Substitutions in a nanobody against a Vibrionales orphan protein

The target is an orphan protein from Vibrionales, possibly one domain of it: MKRRKDIFNAFFKAQDRFQLAAPSGFEPDVIHDYIHWGMVLSSSYEHEAEDENLLLCELFLRQVYFHLLEAIQDPTRTRTFRRVCLDSVHTPLFCLKRYYYQFEHGDVKFLQLQQQLRLIQTFLD

The starting nanobody, numbered sequentially like the target, is: DVQLVESGGGLVQAGGSLRVSCAASGRTSRILLMGWFRQAPGKEREFVAAIVWIDGETYYADSVKGRFTISRDSAKNTVYLQMNSLKPEDTAVYYCAAMSGDAVLSSPPSGLDFYWGQGTQVTVSS

A model of the two together, with the target as the first chain:
Amino acid sequence: MKRRKDIFNAFFKAQDRFQLAAPSGFEPDVIHDYIHWGMVLSSSYEHEAEDENLLLCELFLRQVYFHLLEAIQDPTRTRTFRRVCLDSVHTPLFCLKRYYYQFEHGDVKFLQLQQQLRLIQTFLD
Amino acid sequence: DVQLVESGGGLVQAGGSLRVSCAASGRTSRILLMGWFRQAPGKEREFVAAIVWIDGETYYADSVKGRFTISRDSAKNTVYLQMNSLKPEDTAVYYCAAMSGDAVLSSPPSGLDFYWGQGTQVTVSS
Repeated sequence: MKRRKDIFNAFFKAQDRFQLAAPSGFEPDVIHDYIHWGMVLSSSYEHEAEDENLLLCELFLRQVYFHLLEAIQDPTRTRTFRRVCLDSVHTPLFCLKRYYYQFEHGDVKFLQLQQQLRLIQTFLD
Repeated sequence: DVQLVESGGGLVQAGGSLRVSCAASGRTSRILLMGWFRQAPGKEREFVAAIVWIDGETYYADSVKGRFTISRDSAKNTVYLQMNSLKPEDTAVYYCAAMSGDAVLSSPPSGLDFYWGQGTQVTVSS
């Protein structure tokens, strides 16, 4: 309980910072901190964890992934911020692959997520 | 904290359609999903539909699947429930709910809480 509440607070503070303008030169710090706490929070719910809740595990992994995708496409973000998001998005995507591949037909769900990223990358080129 | 205000309820004939909406205000940046529950007189509150805020993924109770559609307008922090092919069994008070990452009540695996609206009455006449 107490440990989980601290992880929640850290995650949502990191998300708030991610959604604000990052100080110049601190874009990787803001982005990597958000990804870090998202992965910590989601892993606290994964299969065989003490407080296993696969729906919440999925929810927080998708939260991070789609916020990164949104930022990559957001013209109000600096080019540096968007580039670091793009360079970092493989981390939550790999975790989503691992999550979905434990389920029957989970490969289909993962391929949809991968396809969304490929489409964004094609548009940016 | 999050405040939720429902609107759009009313009386409709069986087979008809109705759209209810719910606007969120306050600390909305931490909302993870929004949805609808309903409660008929003398029954427990039951899940109807939910939408995950960031990705638009939707979930429905079996009893409404194919008839109800949940959607969102992120710019307005508003969720909608389009209810088609209504049946008398759909008569209930419909409650908007939001799951938020705000600090919360005690327990259990989530550490998350739901915020609830006041409810809007939907009555389907035979």

All structures and binding effects described here are predicted by computation rather than measured in a laboratory.

True or false: the S107→D/S110→F design and the parent sequence, our best so far, are predicted to bind about equally? True, so the parent stays. Both positions lie in the binder's CDR3 loop. F110 rests against target L56, where serine only grazed Y45 and L56, while position 107 brushes target M1 before and after. The added hydrophobic contact brings the pair no evident benefit.

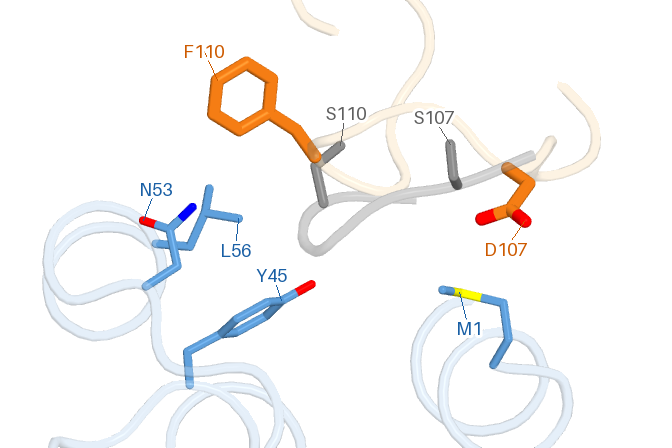
S110→F and S107→D near target M1, Y45, N53 and L56, with old side chains gray, new ones orange and target residues blue. These views use one predicted model apiece and draw its polar contacts as dashes; only those that persist from model to model count as bonds in the text.

How does I54→F/S107→R fare against the parent sequence? It is predicted to bind far worse and is dropped. In the parent, I54 of CDR2 nestles against target Q63, F66 and H67, while S107 hardly reaches M1. The new design cannot be placed reliably on the target. A rigid aromatic ring may fit poorly where isoleucine sat, but the arginine could also be responsible.

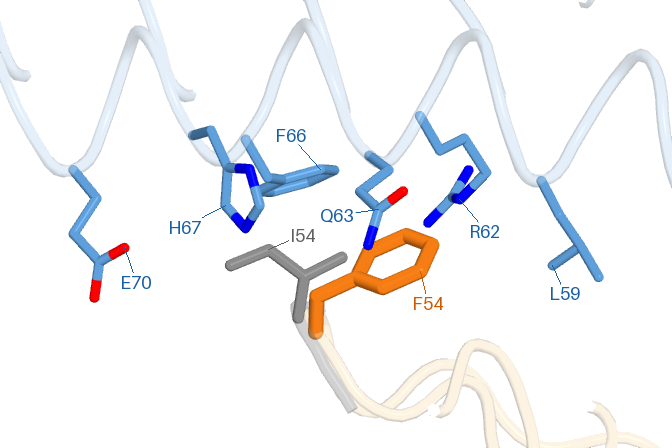
I54→F with target L59, R62, Q63, F66, H67 and E70.

Does S107→L/P109→E leave predicted affinity intact? Yes, it is about the same, and the parent is retained. Neither new CDR3 residue keeps a consistent contact, so the backbone hydrogen bonds from P109 to target R4 and Y45 disappear, along with the faint touch of S107 on M1. Elsewhere, binder E57 now lies against target R62. Those hydrogen bonds may be dispensable, or the new contact may offset their loss.

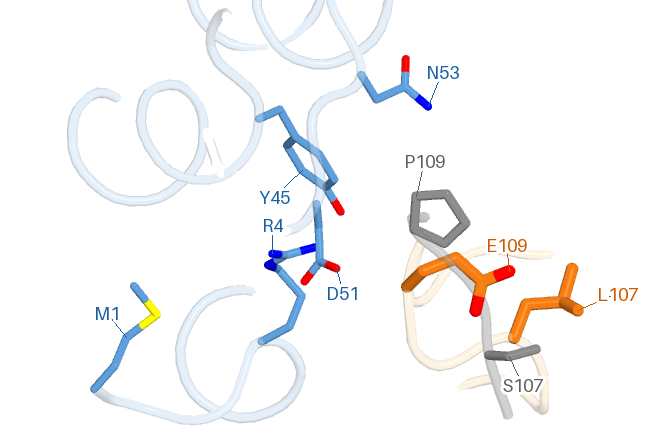
P109→E and S107→L with target M1, R4, Y45, D51 and N53.

Would G101→F/P108→I be expected to make the binder stick better? No, predicted binding is far worse, and the design is set aside. In the parent's CDR3, G101 skims target F12 and P108 skims M1; afterward, no dependable binding position emerges. Glycine and proline both strongly influence loop shape, so either substitution could disturb CDR3.

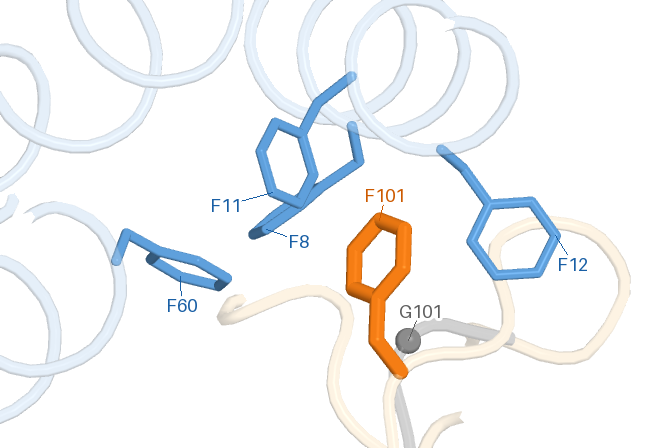
G101→F with target F8, F11, F12 and F60.

Is it true that G101→F/P108→G is predicted to bind about as well as the parent sequence? No, it binds far worse in the model and is discarded. The same light contacts with target F12 and M1 give way to an uncertain complex. Two very different residues at 108 have given the same result, which casts suspicion on the shared F101 without isolating it.

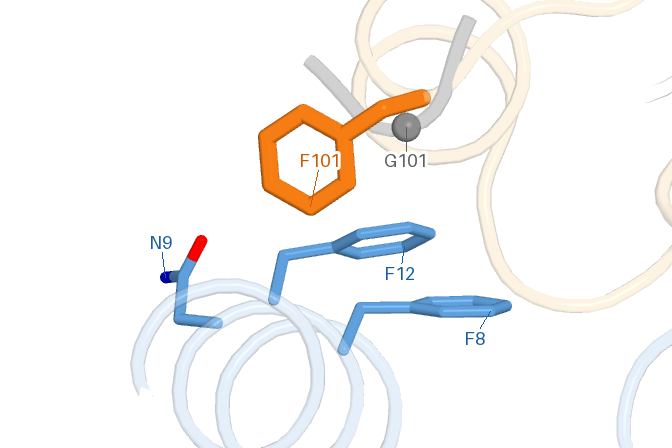
G101→F with target F8, N9 and F12.

How would you describe G101→N alone, compared with the parent sequence? Its predicted binding is far worse, so glycine stays. The glancing contact with target F12 seems too minor to explain why the model no longer settles on a complex. Considering the phenylalanine designs too, position 101 probably lacks room for a larger residue or needs a backbone conformation that favors glycine.

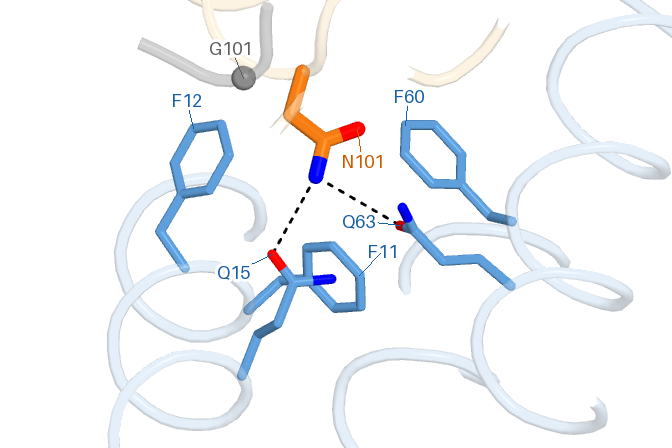
G101→N with target F11, F12, Q15, F60 and Q63.

Does predicted affinity survive D55→L? No, it falls sharply, and the substitution is rejected. D55 in CDR2 forms a salt bridge with target R62 and leans on F66, whereas the leucine design has no trustworthy placement. Leucine could in principle suit an aromatic neighbor, but it cannot pair with arginine, so the lost negative charge is a likely cause.

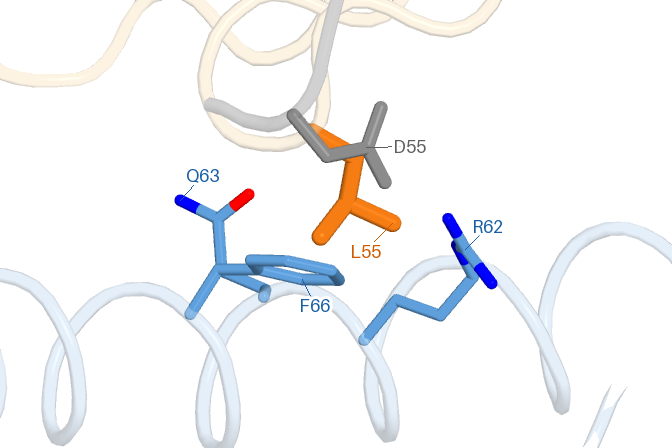
D55→L laid onto the parent's pose, with target R62, Q63 and F66.

Should we expect I54→A to improve binding? No, the prediction is far worse, and isoleucine remains. Alanine removes most of the side chain that lay against target Q63, F66 and H67, and the binding arrangement becomes uncertain. This single substitution shows that position 54 matters in the model, probably because its hydrophobic bulk fills space against the target's helix.

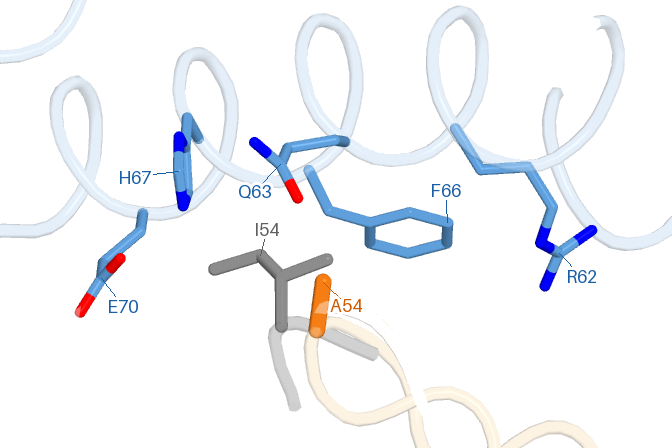
I54→A with target R62, Q63, F66, H67 and E70.

True or false: M99→I and the parent sequence have about the same predicted affinity? False; the design is predicted to bind better and becomes the parent. M99 in CDR3 had no lasting target contact, while isoleucine lightly meets target L55, L56 and L59. Elsewhere, binder L33 settles against L59, E57 lies against R62, and Y59 gains a hydrogen bond to E58, while binder L32 loses its packing with F12 and L59. The branched, less flexible side chain may suit this leucine patch and help reseat the neighboring loops.

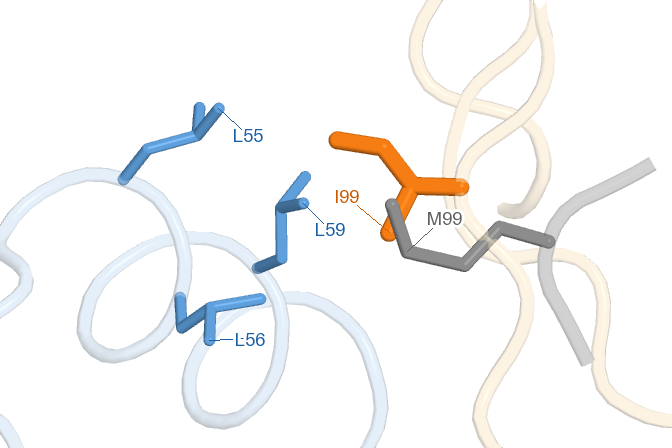
M99→I with target L55, L56 and L59.

How does G111→T compare with this new parent sequence? It is predicted to fare far worse and is not kept. G111 in CDR3 makes only a fleeting contact with target N53, yet the threonine design finds no convincing fit. The contacts do not explain this, though a branched residue might distort a turn that glycine allows.

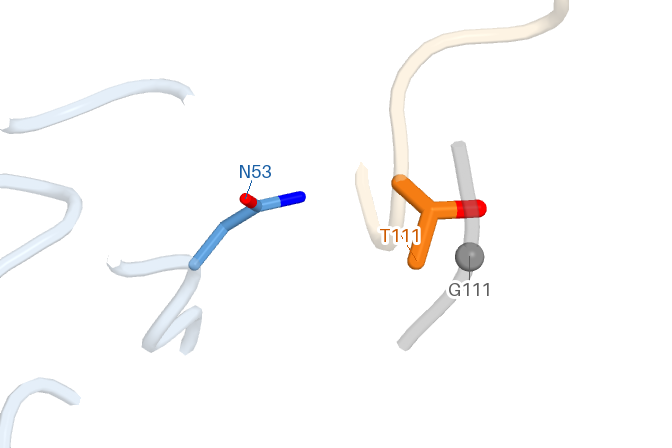
G111→T laid onto the parent's pose, with target N53.

Is affinity predicted to hold with L105→T? No, it drops steeply, so leucine stays. L105 in CDR3 sits against target K5 and F8, and with threonine the model cannot position the binder with confidence. Leucine can cover both an aromatic ring and the hydrocarbon stretch of a lysine, which the shorter, more polar threonine probably does poorly.

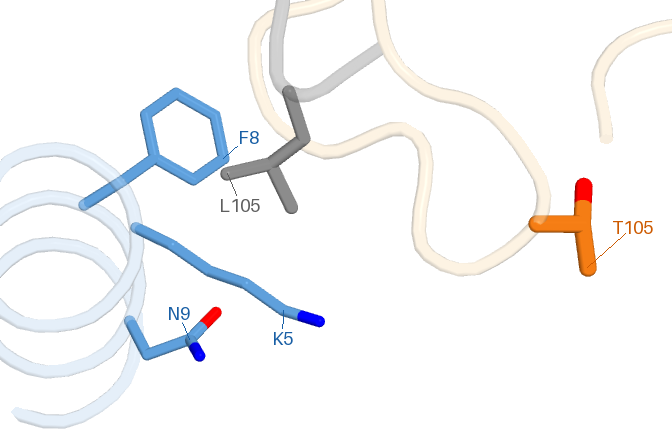
L105→T laid onto the parent's pose, with target K5, F8 and N9.

Does I54→T/P109→R make the binder stick better in the model? No, predicted binding is far worse, and the parent is unchanged. Here I54 starts against target F66 and H67, and P109 against M1; the substituted design yields no reliable complex. A smaller, polar residue at 54 would plausibly give up packing as alanine seems to, although R109 may contribute.

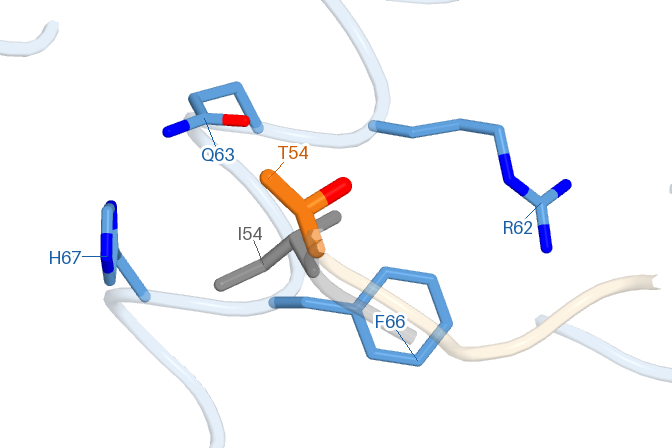
I54→T laid onto the parent's pose, with target R62, Q63, F66 and H67.

Is it true that Y59→K/A103→L is predicted to bind about as well as the parent sequence? No, it binds better in the model, and both substitutions carry forward. At position 59 in the binder's CDR2, a hydrogen bond to target E58 becomes a salt bridge. Position 103 in CDR3 makes no consistent contact as either alanine or leucine. The new charge pair is the more visible explanation, but neither substitution is tested alone.

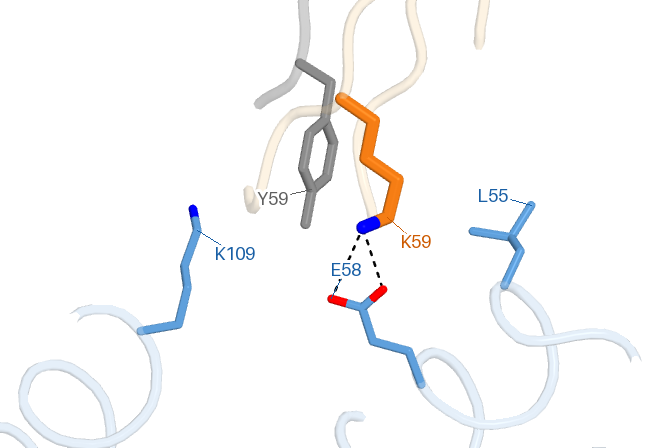
Y59→K with target L55, E58 and K109.

How does E57→S fare against the updated parent sequence? It is predicted to bind far worse and is abandoned. E57 in CDR2 lies along target R62 and forms salt bridges with R62 and K109, whereas the serine design has no well-defined position on the target. Serine lacks both charge and reach, so it probably cannot engage this basic patch.

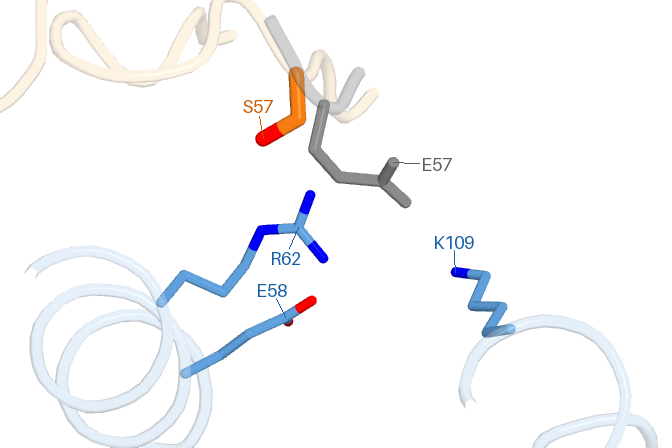
E57→S with target E58, R62 and K109.

Does F114→Y leave predicted affinity intact? It actually raises it, and this design becomes the parent. F114 in CDR3 had no persistent target contact, while tyrosine just reaches target L55. The added hydroxyl might help position the loop, but so light a contact does not clearly explain the gain.

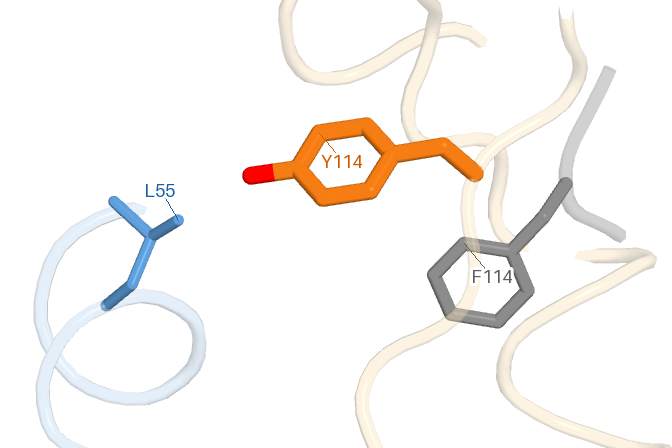
F114→Y with target L55.

The best design overall carries Y59→K/M99→I/A103→L/F114→Y. It is predicted to bind far better than the starting nanobody, with a confidently modelled interface.

Its sequence is: DVQLVESGGGLVQAGGSLRVSCAASGRTSRILLMGWFRQAPGKEREFVAAIVWIDGETKYADSVKGRFTISRDSAKNTVYLQMNSLKPEDTAVYYCAAISGDLVLSSPPSGLDYYWGQGTQVTVSS

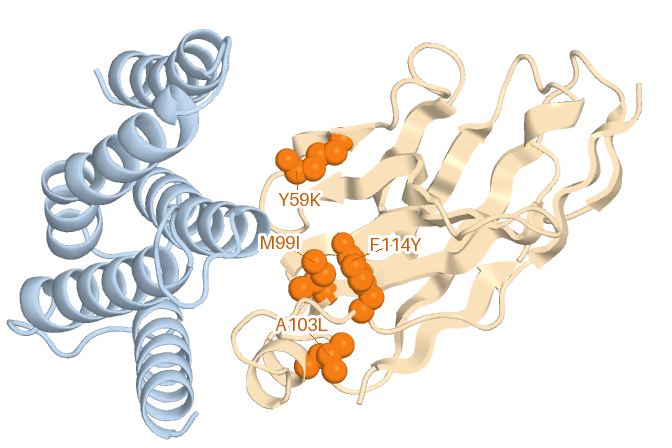
The whole final complex, with the target pale blue, the binder pale orange and side chains that differ from the start as orange spheres.

For this target, the predictions favor hydrophobic coverage of its helices together with matched charges. In CDR2, they favor isoleucine at 54 against target R62, F66 and H67, and acidic residues at 55 and 57 facing R62, with E57 also reaching K109. Binder K59 complements target E58, though its benefit is seen only alongside L103. In CDR3, they favor leucine at 105 against target K5 and F8, isoleucine at 99 near the leucine patch, and tyrosine at 114.

Other contacts in the final model are never varied, so their preferences remain untested: binder R30 on target F12, L32 on F60, L33 and V52 on L59, V104 on F8 and L56, and L112 on L56. Binder positions 107, 109 and 110 tolerate some paired substitutions without a predicted gain. The predictions argue against removing the charge at 55 or 57, shrinking I54 or L105, and replacing G101 or G111, even though those glycines make almost no contact with the target.